# Substitutions in a nanobody directed at a Myxococcia Smr/MutS family protein

The target is an Smr/MutS family protein from Myxococcia.

Target sequence: MPPPAGGRAFVSPSKAAEPLLLEREANGLVLGKRPKAHRSILDALEDPRLEVDAKCDLHGHTAREAEREVLRFVRECQSRGKRWVLIIVGKGKHSAGGKPTLQSSVADALAKRAPARYVLAFRTAPRHLGGAGALVARLVDRL

Starting nanobody, numbered sequentially along the chain: QVQLQESGGGLVQPGGSLRLSCAASGTDFSFSTMGWYRQAPGKERELVASILSSGAAKYAESVEGRFTISRDNVKNTLYLQMNSLKPEDTAMYYCRDGYTSSWGQGTQVTVSS

In silico complex, binder last:
Amino acid sequence: MPPPAGGRAFVSPSKAAEPLLLEREANGLVLGKRPKAHRSILDALEDPRLEVDAKCDLHGHTAREAEREVLRFVRECQSRGKRWVLIIVGKGKHSAGGKPTLQSSVADALAKRAPARYVLAFRTAPRHLGGAGALVARLVDRL
Amino acid sequence: QVQLQESGGGLVQPGGSLRLSCAASGTDFSFSTMGWYRQAPGKERELVASILSSGAAKYAESVEGRFTISRDNVKNTLYLQMNSLKPEDTAMYYCRDGYTSSWGQGTQVTVSS
């Protein structure tokens, strides 16, 4: 029998996961999602009243440091039943050296198979959560 | 309830050293991003140093090379070793837990002849 309406609707993080689908807009906004991510989750990522359960501040750190930290962060938060998390990356601007911004590097990292086990969707944060300086993510529910 | 308690502040001569401590409880310290901030009278609070759960650290330019942030995940304690102190380092120093956005009450550091 399927669970009742309002029950858990998402897969376990222990199930093998594919990378998230990563979409980048010309204005710098990013969206990463599972192929069949529910529209209500995607809508909630843009909600101007969204509140987060935990935060991880990666501002000023290298991409390599941030990739390691964000994997630990989403895994630990998911195991503790956190649903909405904020990842602070700082605002990247034009790179004189052509290097990707920290937001771009962290978005790529979150979409990889290992972190994707814990993440349903993420996007550039809405303005009240830091806008382009942050990513907001919805994690897989704890069983 | 998250509690952050700073200690180790005091009065020191220029060129001296202090070690600040921040005991944390009610948070998942071992995976939290932690930081030290300071606020001088009449000025805004500013970041001094931050440290990821991995141990990777960053510093404000004004303290780099003189201050060292570290953490003890067994004792749930954050540290700031402050060397070669200058009068401009005089401020109230605050511990911050980035996971919950919680602040401690602060410990005063005064660098004066």

All structures and binding outcomes here come from computation, and none has been measured.

## 1. Ser50His

Ser50His, in CDR2, brings a large predicted gain over the starting design. Serine only grazes target His61, whereas histidine hydrogen-bonds to it and rests against target Asp57. Elsewhere, binder Thr33 gains a hydrogen bond to the backbone of Asp57 and a contact with target Glu69, while binder Ser53 loses a backbone hydrogen bond to target Arg72. The larger polar ring probably spans a gap that serine leaves open. This variant becomes the baseline.

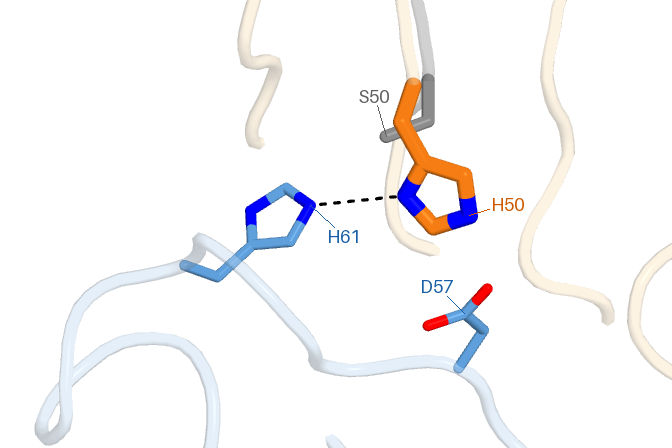
Ser50His beside target Asp57 and His61, with the old side chain in gray, the new one in orange and target residues in blue. Each close-up shows one of several predicted models, with close polar atoms joined by dashes; the text counts only contacts that most of the models share.

## 2. Ser101Asn

The CDR3 substitution Ser101Asn scores below the baseline and is dropped. Serine lies against target Lys55 and hydrogen-bonds to it, but asparagine hardly meets it, and binder Thr33 also loses its packing against target Asp57. The longer amide apparently cannot reproduce the geometry of the short hydroxyl.

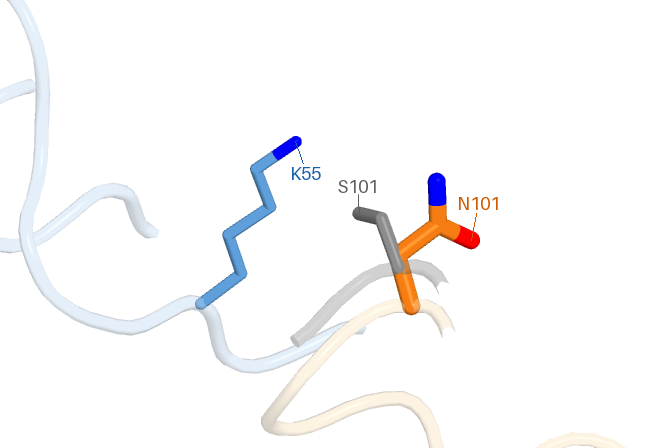
Ser101Asn beside target Lys55.

## 3. Leu52Asp

Leu52Asp, in CDR2, is computed to be strongly unfavorable, so leucine stays. It nestles against target His61, Glu65 and Glu69, while the aspartate variant cannot be placed reliably. Exchanging a hydrophobic surface for a negative charge beside these glutamates plausibly costs packing and adds repulsion.

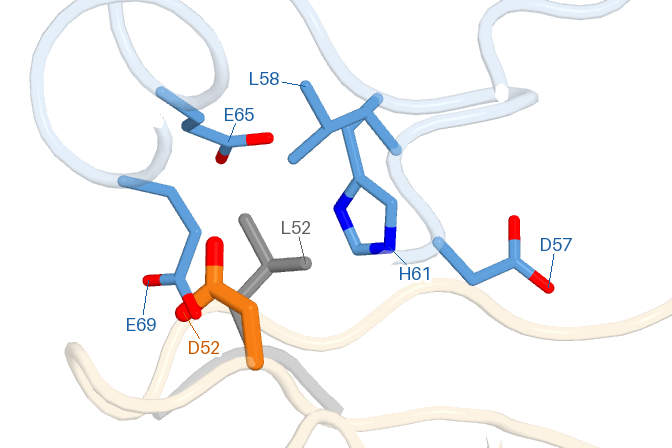
Leu52Asp laid onto the earlier pose, near target His61, Glu65 and Glu69.

## 4. Ser54Lys/Ala56Tyr/Lys58Leu

Together, the CDR2 substitutions Ser54Lys/Ala56Tyr/Lys58Leu score far below the baseline and are discarded. In the baseline, the backbone of binder Ser54 hydrogen-bonds to target Glu69, Ala56 touches target Glu65, and Lys58 lies along target Gly60 and His61. The variant has no dependable bound arrangement. Tyrosine may crowd the space alanine occupies, but the effects cannot be separated.

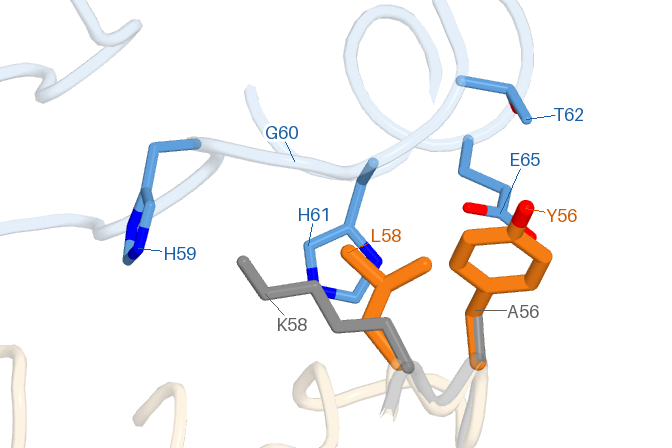
Lys58Leu and Ala56Tyr superimposed on the earlier pose, with target His59, Gly60, His61 and Glu65.

## 5. Asp28Gln/Ser53Gln/Lys58Glu

With Asp28Gln/Ser53Gln/Lys58Glu, the nanobody is much less likely to bind, by the model, and its position becomes uncertain. The step removes the CDR1 charge that pairs with target Arg80, replaces the hydroxyl bonded to target Glu69, and puts an acid beside target Gly60 and His61. Any of these could contribute, and none is kept.

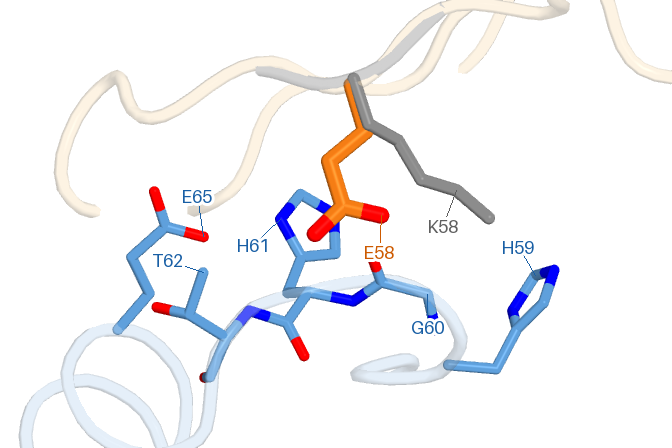
Lys58Glu on the earlier pose, near target His59, Gly60, His61 and Glu65.

## 6. Ser30Arg

A large predicted loss follows Ser30Arg in CDR1, leaving the baseline unchanged. Serine and arginine both make only marginal contact with target Arg72, so the contacts do not explain the result.

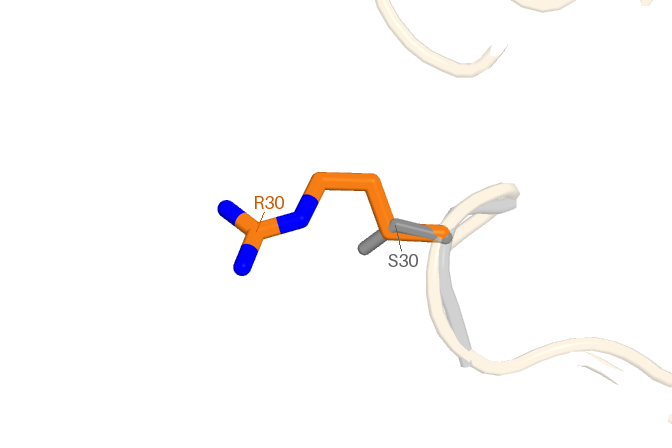
Ser30Arg, with no target residue near enough to be drawn.

## 7. Ser53Arg/Tyr99Phe/Ser101Gly

Ser53Arg/Tyr99Phe/Ser101Gly is expected to hurt greatly and is set aside. In the baseline, binder Tyr99 sits against target Ala54 and Phe73 and shares a backbone hydrogen bond with target Lys55. Phenylalanine retains the ring, but replacing the serines removes hydroxyls that bond to target Glu69 and Lys55. No convincing complex emerges, and no single substitution can be blamed.

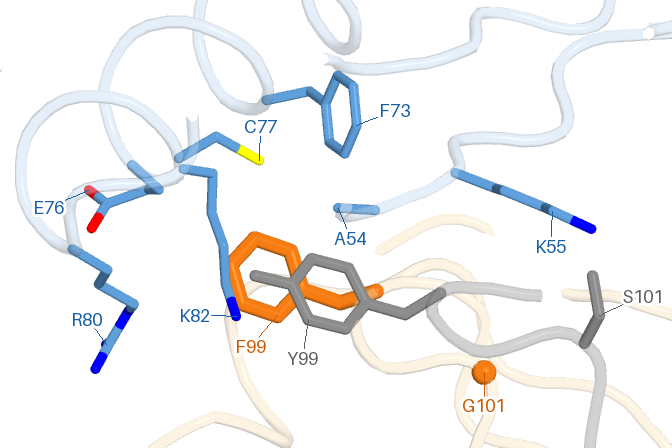
Tyr99Phe and Ser101Gly among target residues including Ala54, Lys55 and Phe73.

## 8. Leu52Arg

Leu52Arg scores far below the baseline, which stands. A positive charge might seem suited to target Glu65 and Glu69, against which leucine rests, yet the model finds no reliable way to seat the variant. Since both charges fare poorly here, leucine's shape and nonpolar surface probably matter more than charge pairing.

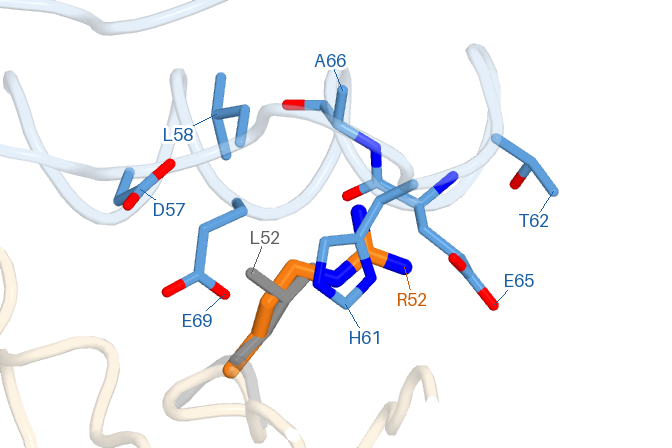
Leu52Arg overlaid on the earlier pose, with target Asp57, His61, Glu65 and Glu69.

## 9. Asp28Lys/Ser53Tyr/Gly98Leu

The combination Asp28Lys/Ser53Tyr/Gly98Leu is computed to be highly unfavorable and is not retained. It reverses the charge facing target Arg80, puts a bulky ring where serine bonds to target Glu69, and enlarges a CDR3 glycine that just brushes target Lys55. Repulsion and crowding are both possible, although there is no trustworthy modelled complex to distinguish them.

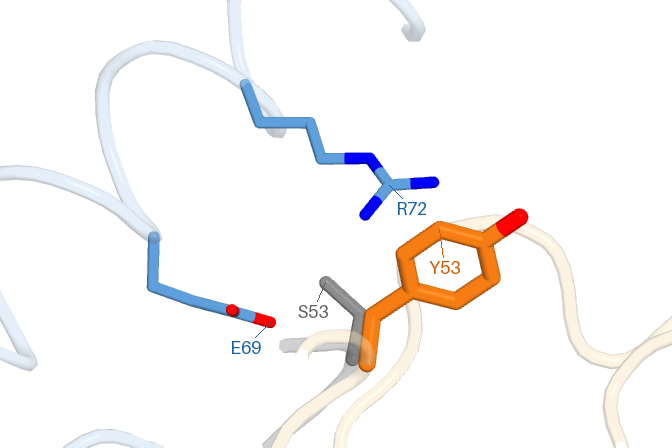
Ser53Tyr placed on the earlier pose, beside target Glu69 and Arg72.

## 10. Lys58Thr

Lys58Thr scores about level with the baseline. Threonine preserves lysine's contacts with target Gly60 and His61 and adds a hydrogen bond to the Gly60 backbone. The positive charge therefore seems dispensable, but with no clear predicted gain, lysine is carried forward.

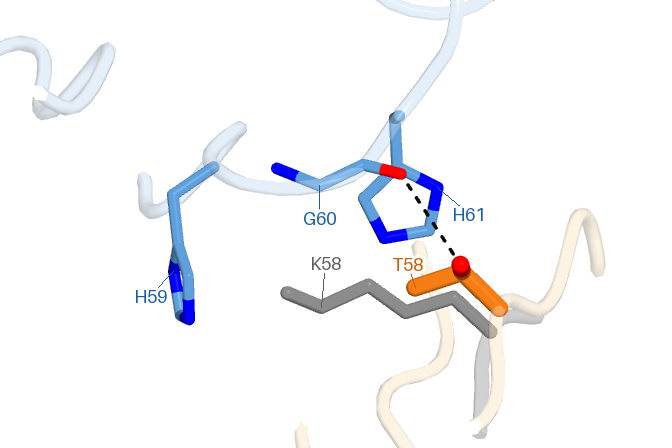
Lys58Thr with target His59, Gly60 and His61.

## 11. Tyr99Trp

Tyr99Trp gives a steep predicted loss, and tyrosine remains. Tryptophan keeps the packing against target Ala54 and Phe73 and the backbone bond with target Lys55, and it also reaches target Cys77. These contacts leave the loss unexplained, and they show that touching more of the target need not improve a prediction.

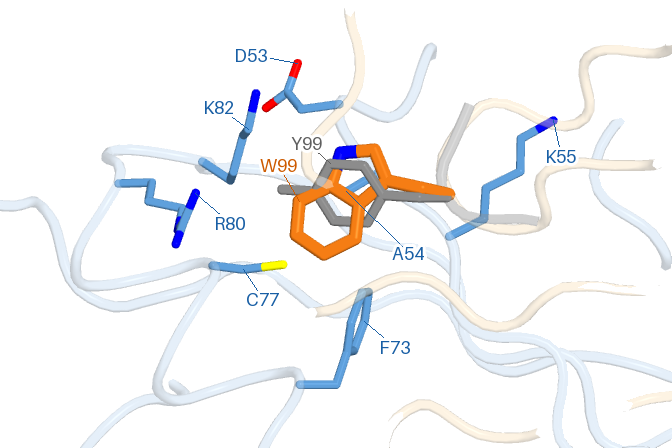
Tyr99Trp among target residues including Ala54, Lys55, Phe73 and Cys77.

## 12. Asp28Glu/Ser53Gly/Arg96Gly

By the model, Asp28Glu/Ser53Gly/Arg96Gly makes binding far less likely, so the baseline holds. Glutamate keeps the charge facing target Arg80 but lengthens its reach, Gly53 lacks the hydroxyl that bonds to target Glu69, and Gly96 replaces a CDR3 arginine that only skims target Asp57. The variant's placement is unresolved. Added glycines may loosen the loops, though this step isolates no cause.

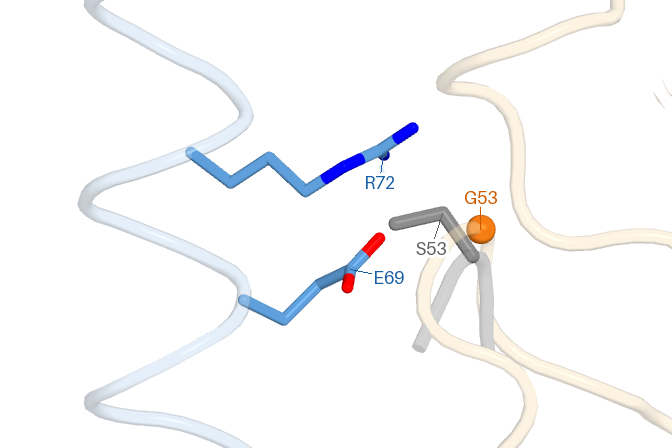
Ser53Gly beside target Glu69 and Arg72.

## 13. Ser54Tyr

Ser54Tyr is expected to hurt and is not adopted. Tyrosine hydrogen-bonds to the backbone of target Glu65 and spreads across target Arg68, Glu69 and Arg72, but serine's backbone bond to Glu69 disappears. The new contacts along this helix apparently do not make up for that bond.

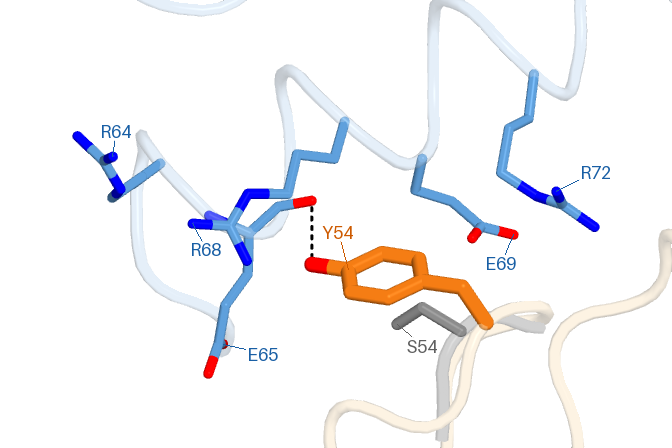
Ser54Tyr with target Arg64, Glu65, Arg68, Glu69 and Arg72.

## 14. Ser53Asp

On its own, Ser53Asp produces a large predicted loss and is rejected. Serine engages target Glu69 through both backbone and side chain, whereas the aspartate variant has no well-defined position. A carboxylate cannot donate the hydroxyl's hydrogen bond and probably repels the glutamate.

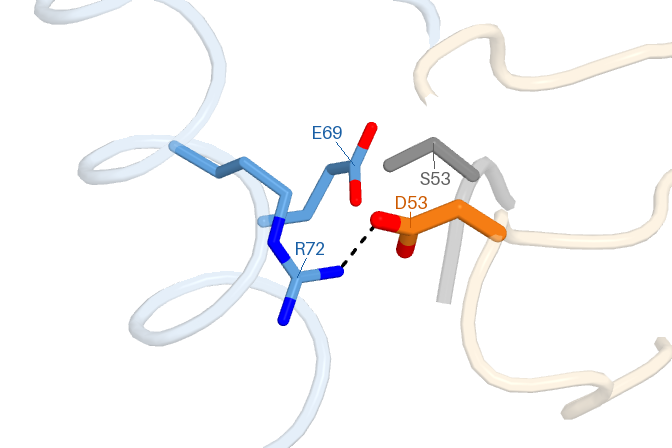
Ser53Asp next to target Glu69 and Arg72.

## 15. Leu52His/Lys58Gln/Tyr99Gln

Leu52His/Lys58Gln/Tyr99Gln scores far below the baseline and goes no further. Polar groups replace the leucine against target His61, Glu65 and Glu69 and the ring against target Ala54 and Phe73, while the side chain beside target Gly60 loses its charge. The model cannot settle on a complex. Lost packing is a reasonable explanation, but each substitution's share is unknown.

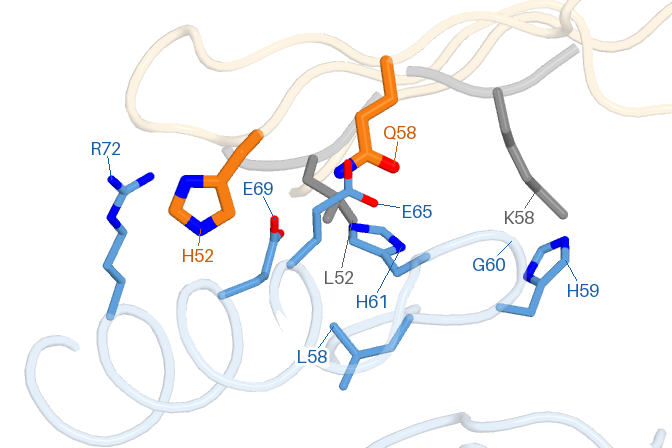
Leu52His and Lys58Gln near target Gly60, His61, Glu65 and Glu69.

## 16. Gly98Arg

Gly98Arg is computed to be very unfavorable, and the baseline keeps glycine. That residue makes only glancing contact with target Lys55, and with arginine the nanobody cannot be positioned with confidence. The broad guanidinium group may fit poorly, although the contacts do not establish this.

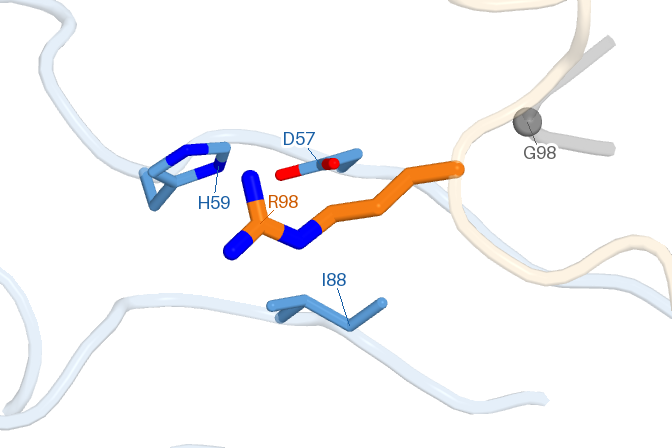
Gly98Arg laid over the earlier pose, with target Asp57, His59 and Ile88.

## 17. Leu52Ser

Leu52Ser is expected to hurt severely, so leucine is again retained. Serine offers little surface to replace the packing against target His61, Glu65 and Glu69, and no credible complex results. Because a small neutral residue fares as poorly as the charged ones, loss of leucine's hydrophobic fit is the likely common cause.

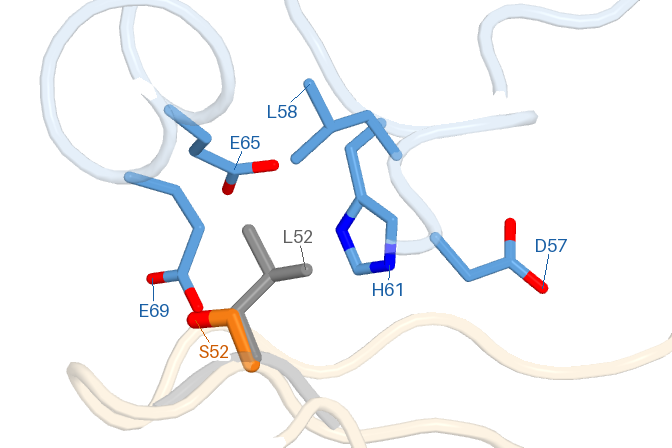
Leu52Ser on the earlier pose, beside target His61, Glu65 and Glu69.

## 18. Phe31Ile/Ser54Thr/Gly98Lys

Phe31Ile/Ser54Thr/Gly98Lys scores above the baseline and replaces it. In CDR1, isoleucine maintains phenylalanine's contacts with target Glu76 and Arg80. Binder Thr54 keeps the backbone bond to target Glu69, which tyrosine lost, and adds packing and a side-chain hydrogen bond there. Binder Lys98 lies against target Asp57 and forms a salt bridge that glycine could not, while binder Ser101 loses its packing against target Lys55. Lysine's slimmer tip may fit where arginine's does not, or the accompanying substitutions may accommodate it. The predicted gain belongs to the combination.

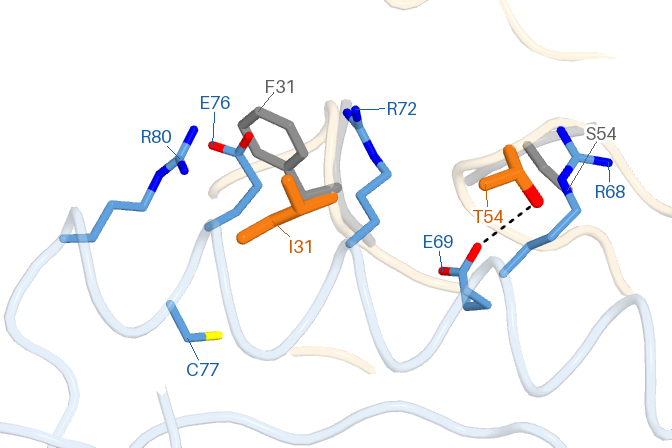
Phe31Ile and Ser54Thr with target residues including Glu69, Arg72, Glu76 and Arg80.

## The resulting design and what the predictions favor

The best design carries Phe31Ile/Ser50His/Ser54Thr/Gly98Lys. It scores far above the starting nanobody, and its interface is predicted with confidence.

Final sequence: QVQLQESGGGLVQPGGSLRLSCAASGTDFSISTMGWYRQAPGKERELVAHILSTGAAKYAESVEGRFTISRDNVKNTLYLQMNSLKPEDTAMYYCRDKYTSSWGQGTQVTVSS

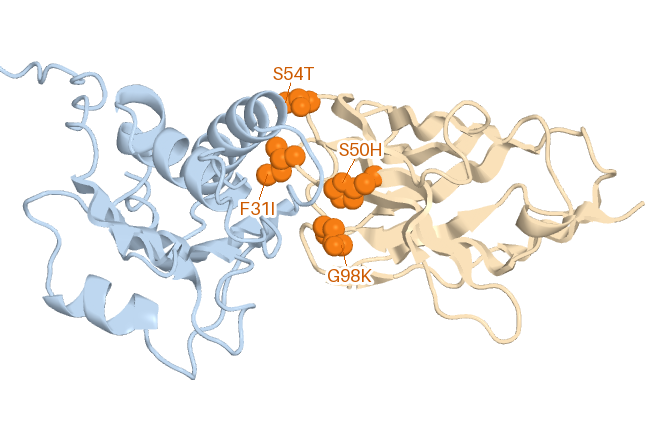
The whole final complex, with the target in pale blue, the binder in pale orange and side chains that differ from the start as orange spheres.

Around target Asp57, His61, Glu65 and Glu69, the predictions favor a closely fitted CDR2: a hydrogen-bonding histidine at binder position 50, a hydrophobic leucine at 52, and small hydroxyl residues at 53 and 54 that bond to Glu69. Position 58 accepts lysine or threonine.

Along the target strand, they favor binder Tyr99 against Ala54 and Phe73, with its backbone paired to Lys55, and a short serine at 101 bonding to that same lysine. Binder Thr33 and Lys98 engage target Asp57, while binder Asp28 and Ile31 meet target Arg80 through a salt bridge and packing, respectively. Support for Ile31, Thr54 and Lys98 is joint, and Asp28 is never varied alone.

The predictions disfavor charged or small polar residues at binder position 52, an acid at 53, tyrosine at 54, tryptophan at 99, asparagine at 101, and arginine at 30 or 98. Overall, they favor side chains sized to add polar contacts while preserving the existing packing and the hydrogen bonds to target Glu69.